# Antibody substitutions against a bacterial glycogen-binding domain protein

The target is a bacterial AMP-activated protein kinase glycogen-binding domain-containing protein.

Target sequence: MKRLILQLTAVTLCLTGCAATHYHERKSERVTFYLMAPGAEKVEFVSSLDAYNPHRASRLSGSRWAVTVVPNSEFRYFYIVDGAVFLPECELYEKDDFGSRNCVYVPGK

Starting antibody Fv, numbered sequentially along each chain: VH: QVQLQESGPGLVKPSQTLSLTCSFSGFSGSIDDIAIGWIRQPSGKGLEWLAHIRDDGKTTYNPSLKSRLTISKDTSKNQVSLKITSVTAADTAVYFCARLDTTDRDLDSWGQGTLVTVSS VL: DIQMTQSTSSLSASVGDRVTITCRASQSVSIFLNWYQQKPGKAVKLLIYWASTLQSGVPSRFSGSGSGTDYTLTISSLQQEDFATYFCQQAYTVHLTFGQGTKLEIK

None of these binders has been made or assayed; all structures and binding effects are predictions.

## Heavy and light CDR3 around target Phe98

The first candidate changes heavy Thr102 to Tyr, and predicted binding is weaker than for the starting design, which remains the template. This CDR-H3 threonine rests against target Phe98, in a loop. With tyrosine, no reliable bound structure emerges, so there are no new contacts to examine. The large ring may simply need more room than the site offers.

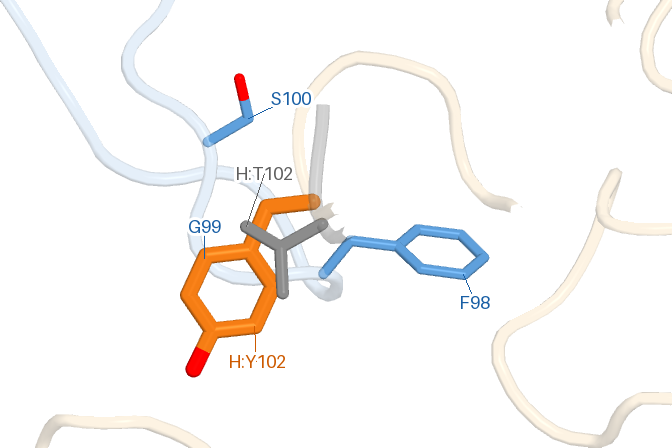
Heavy Thr102 to Tyr, with the old side chain in gray, the new one in orange, and target Phe98, Gly99 and Ser100 in blue. These views use one predicted model apiece and draw its polar contacts as dashes; the text follows the consensus of the predictions, so the two can differ.

Changing light Val94 to Thr leaves predicted binding about the same, and the template keeps valine. Both residues lie against target Asp97 and Phe98 from CDR-L3, probably because they share a branched shape. Elsewhere, light Trp50 trades contact with target Ala84 for Phe78, and light Ser30 loses its hydrogen bond to the backbone of target Ala51.

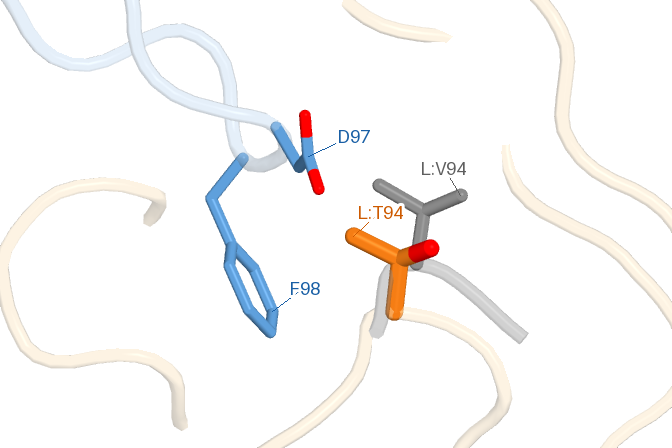
Light Val94 to Thr, beside target Asp97 and Phe98.

For heavy Arg105 to Val, the predicted effect is strongly negative, so arginine stays. In the template, this CDR-H3 residue forms a salt bridge with target Asp96 and leans on target Phe98. The candidate cannot be placed on the target with confidence. Valine is short and uncharged, which suggests that it cannot take over either role.

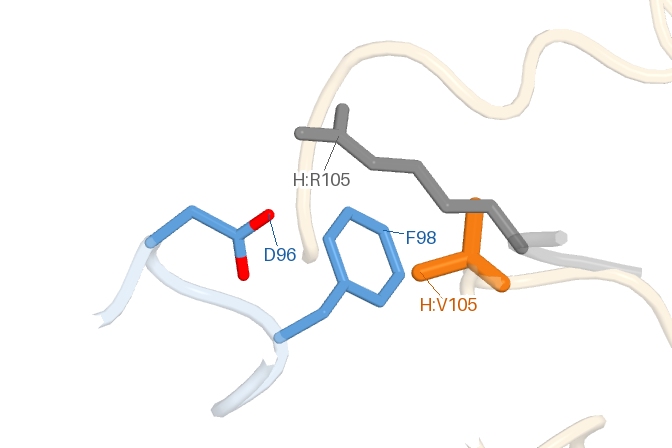
Heavy Arg105 to Val, with the candidate overlaid on the template's pose near target Asp96 and Phe98.

Heavy Thr102 to Gly is roughly neutral for predicted binding and is not adopted. Where threonine sits against target Phe98, glycine only grazes that residue and target Ser100. Heavy Arg54 also gives up its Phe98 contact and gains a hydrogen bond to the backbone of target Asp96. The threonine side chain appears dispensable, which fits excess bulk as the problem with tyrosine.

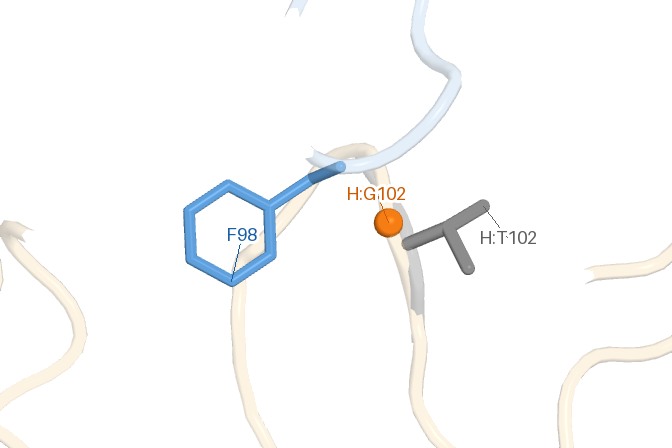
Heavy Thr102 to Gly, next to target Phe98.

## Light CDR1 and the loop around target Tyr52

With light Ser30 to Gly, predicted binding is stronger, and this candidate becomes the template. Serine hydrogen-bonds to the backbone of target Ala51 and Tyr52, whereas glycine makes only faint contact with those residues and target Asn53. The new interactions appear in CDR-H3: the backbone of heavy Thr102 hydrogen-bonds to target Ser100, and heavy Asp104 and Asp106 form salt bridges with target Lys2.

The local contacts alone do not explain the gain. Glycine's small size and flexible backbone may let the two proteins settle together more favorably.

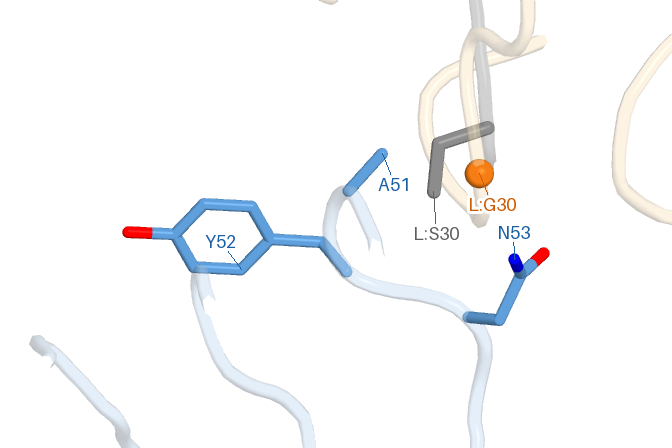
Light Ser30 to Gly, alongside target Ala51, Tyr52 and Asn53.

Next door, light Ile31 to Leu makes little difference to predicted binding, and isoleucine is retained. Both residues touch target Pro54 and form a backbone-to-backbone hydrogen bond with target Tyr52. Leucine also reaches target Val46 and Ile80, showing that extra hydrophobic contact need not improve a design.

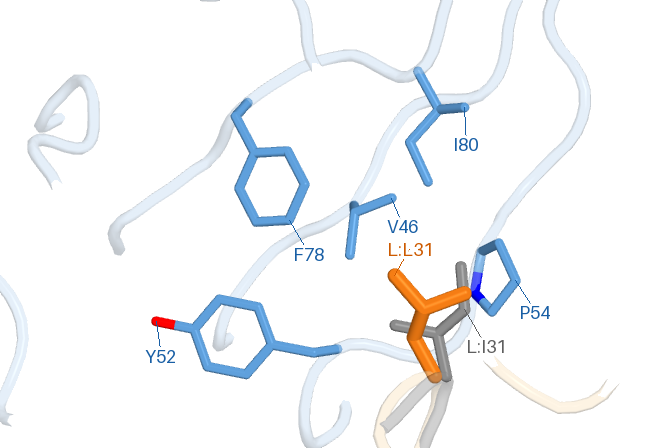
Light Ile31 to Leu, among target Val46, Tyr52, Pro54, Phe78 and Ile80.

## The CDR2 loops and neighboring framework

Heavy Arg54 to Val has a negative predicted effect, so the template stands. Arginine extends from CDR-H2 to lie against target Phe98, which the shorter valine scarcely reaches. Heavy Leu100 picks up contact with that ring, but target Lys2 loses its salt bridges to heavy Asp104 and Asp106 and its contact with light Tyr49. Reduced reach toward Phe98 is a plausible cause, although these distant changes cannot be excluded.

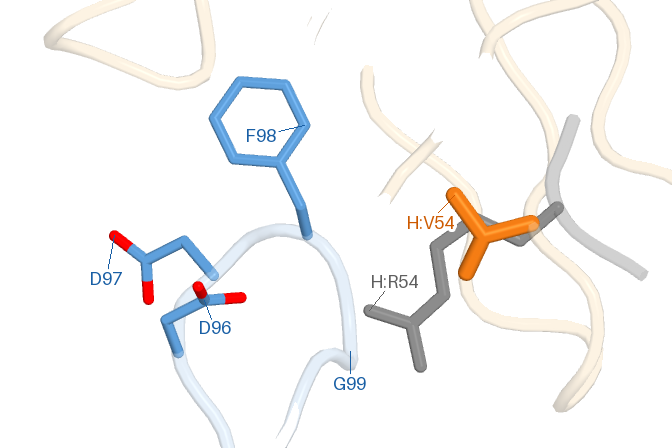
Heavy Arg54 to Val, facing target Asp96, Asp97, Phe98 and Gly99.

The framework substitution light Tyr49 to Leu strengthens predicted binding and joins light Gly30 in the template. Tyrosine touches target Lys2, while leucine has no consistent target partner, and the salt bridges from heavy Asp104 and Asp106 to Lys2 disappear. In exchange, light Ile31 meets target Val46 and light Thr53 meets target Gly83.

The smaller side chain may help indirectly by letting nearby light-chain residues fit better. The Lys2 salt bridges, despite arriving with an earlier improvement, are evidently not required.

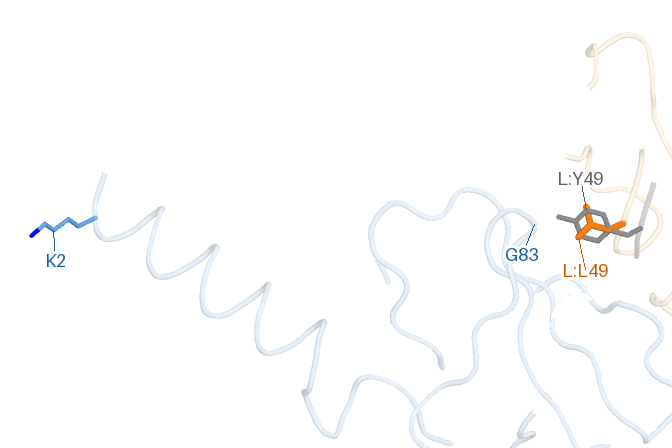
Light Tyr49 to Leu, shown with target Lys2 and Gly83.

At the adjacent CDR-L2 position, light Trp50 to Ile has a positive predicted effect and is carried into the template. Tryptophan spans target Phe78, Ile80 and Val85, a hydrophobic patch on the strands, while isoleucine contacts only Ile80. Elsewhere, heavy Leu100 comes against target Phe98, heavy Asp101 forms a salt bridge with target Arg3, and light Ser28 hydrogen-bonds to target Asn53. One reading is that a compact hydrophobic residue still suits the patch while allowing other loops to approach.

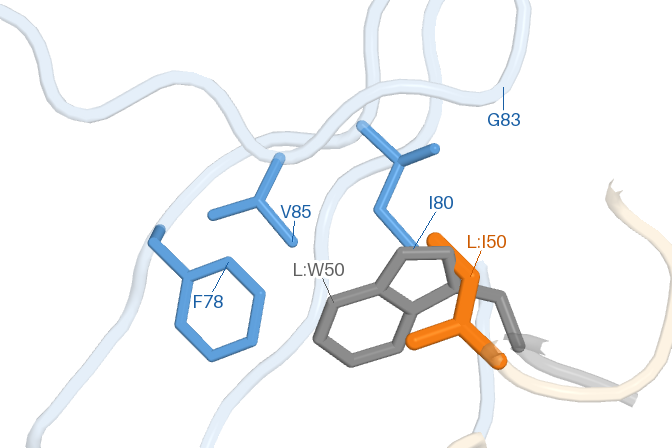
Light Trp50 to Ile, with target Phe78, Ile80, Gly83 and Val85.

## The target loops at Phe98 and Tyr52

Changing heavy Arg105 to Asp makes predicted binding much weaker, and the candidate is dropped. In place of arginine's salt bridge to target Asp96 and its contact with Phe98, there is no dependable bound arrangement to inspect. Aspartate would bring a negative charge toward target Asp96 and Asp97, but repulsion is unlikely to be the whole explanation, since neutral valine also fares badly. Both lack arginine's length and positive charge.

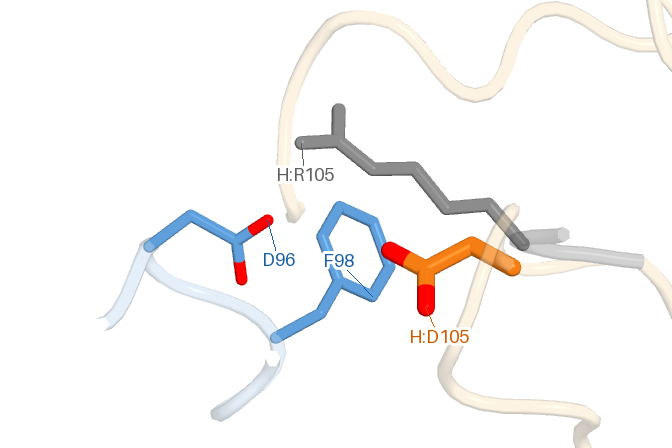
Heavy Arg105 to Asp, with the candidate superimposed on the template's pose beside target Asp96 and Phe98.

For light Gly30 to Ser, which restores the starting residue, the predicted effect is strongly negative, and glycine stays. Serine replaces glycine's glancing contacts with hydrogen bonds to the backbone of target Ala51 and Tyr52, and it presses against Tyr52. However, light Ile31 loses its backbone hydrogen bond with target Tyr52, light Ser28 loses its bond to target Asn53, and heavy Leu100 leaves target Phe98. Heavy Arg54 also ends up near target Lys95, another positive charge.

Both directions of this substitution favor glycine. Serine's own hydrogen bonds seem to come at the expense of the wider fit.

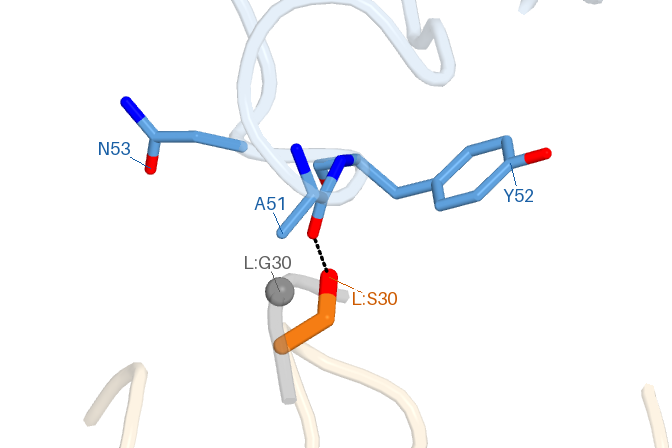
Light Gly30 to Ser, near target Ala51, Tyr52 and Asn53.

## Along the CDR3 loops and light CDR1

Light His95 to Ala leaves predicted binding essentially unchanged, so the template keeps histidine. Neither residue holds a lasting contact with the target, even though the flanking light Val94 and Leu96 belong to the interface.

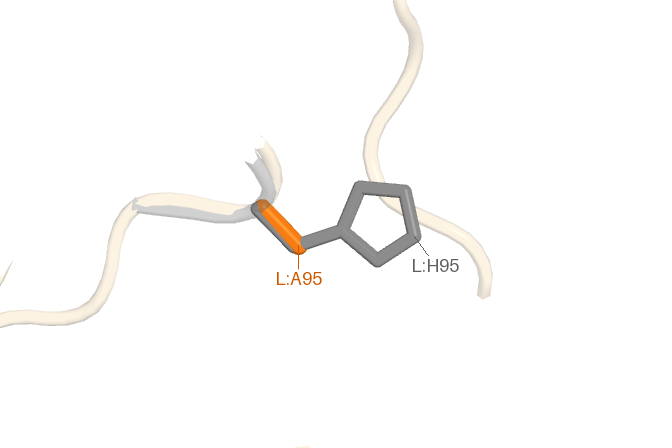
Light His95 to Ala, with no target residue near enough to show.

With light Val94 to Pro, the predicted effect is about neutral, and valine remains. Proline preserves the contacts with target Asp97 and Phe98, as threonine does, suggesting that several compact side chains can serve here. The salt bridge between heavy Asp101 and target Arg3 is lost at no evident cost.

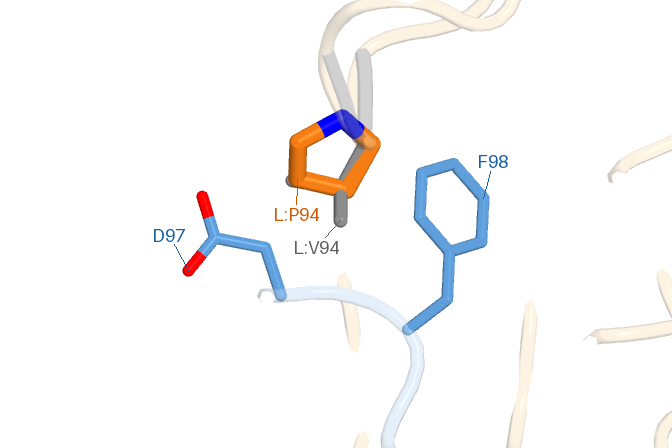
Light Val94 to Pro, next to target Asp97 and Phe98.

Heavy Thr102 to Ser gives predicted binding similar to the template's and is not carried forward. Lacking threonine's methyl group, serine only brushes target Phe98 and Ser100, much as glycine does. The bridge from heavy Asp101 to target Arg3 again disappears without a clear penalty.

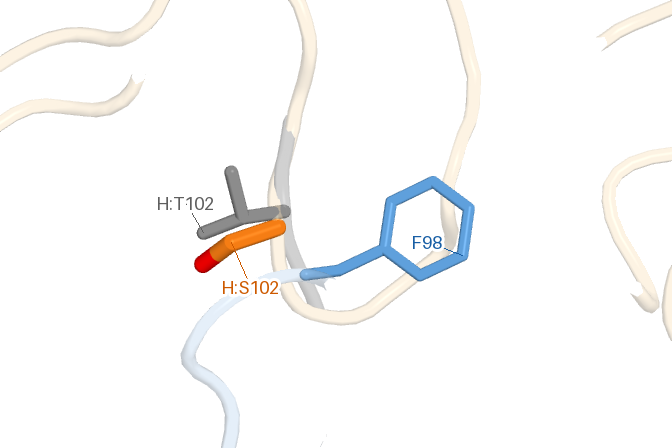
Heavy Thr102 to Ser, beside target Phe98.

After the substitution of light Val29 to Met, predicted binding is far weaker, and the template is kept. Valine has only marginal contact with target Ala51, and methionine has no stable target contact. Yet the binder shifts on the target, separating heavy Leu100 from target Phe98, heavy Asp101 from target Arg3, and light Ser28 from target Asn53. Valine probably supports the shape of CDR-L1 in a way that the longer methionine cannot.

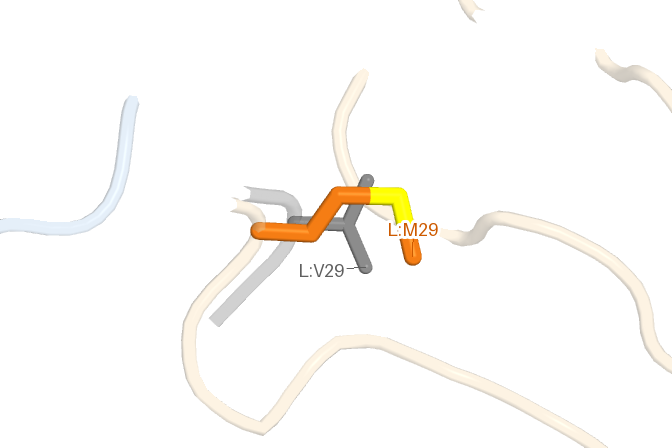
Light Val29 to Met, with the template overlaid on the candidate's pose and no target residue close enough to draw.

## The whole interface

The best design carries light Ser30 to Gly, light Tyr49 to Leu and light Trp50 to Ile, with the heavy chain unchanged. Its predicted binding is far stronger than that of the starting design, and its interface is modelled with confidence.

Final sequence: VH: QVQLQESGPGLVKPSQTLSLTCSFSGFSGSIDDIAIGWIRQPSGKGLEWLAHIRDDGKTTYNPSLKSRLTISKDTSKNQVSLKITSVTAADTAVYFCARLDTTDRDLDSWGQGTLVTVSS VL: DIQMTQSTSSLSASVGDRVTITCRASQSVGIFLNWYQQKPGKAVKLLILIASTLQSGVPSRFSGSGSGTDYTLTISSLQQEDFATYFCQQAYTVHLTFGQGTKLEIK

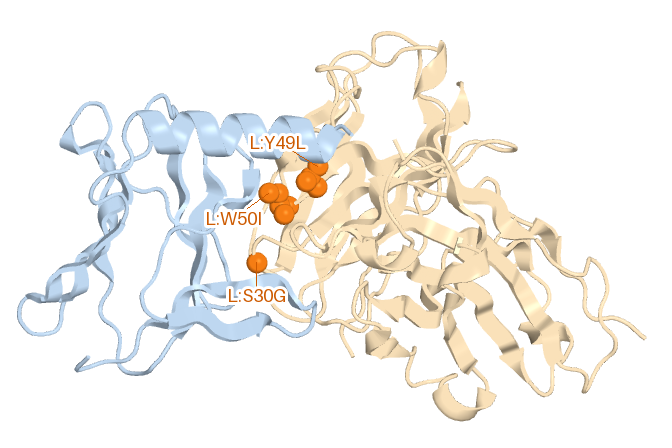
The final complex, with the target in pale blue, the binder in pale orange, and side chains that differ from the start as orange spheres.

The predictions favor a binder that surrounds target Phe98 and pairs a positive charge with target Asp96. Heavy Arg105 contributes to both, and its long, charged side chain is strongly preferred over valine or aspartate. Arginine is also favored over valine at heavy position 54. Heavy Leu100 and Thr102 and light Val94 and Leu96 complete the enclosure, with small residues tolerated at heavy 102 and compact ones at light 94.

Around target Tyr52, the favored CDR-L1 has valine at light 29, glycine at 30, and isoleucine or leucine at 31, where the backbone bonds to the target. Light Phe32 and Tyr92 add aromatic contacts, though no candidate tests them. Near target Ile80, the predictions prefer leucine at light 49 and isoleucine at light 50 to the larger aromatic residues.

The changes to avoid are shortening and neutralizing either heavy-chain contact arginine, placing a bulky ring at heavy 102, and enlarging light 29 or 30. Salt bridges to target Lys2 and Arg3 appear optional. Against this target, the predictions seem to reward the overall fit of the loops more than extra contacts from any one side chain.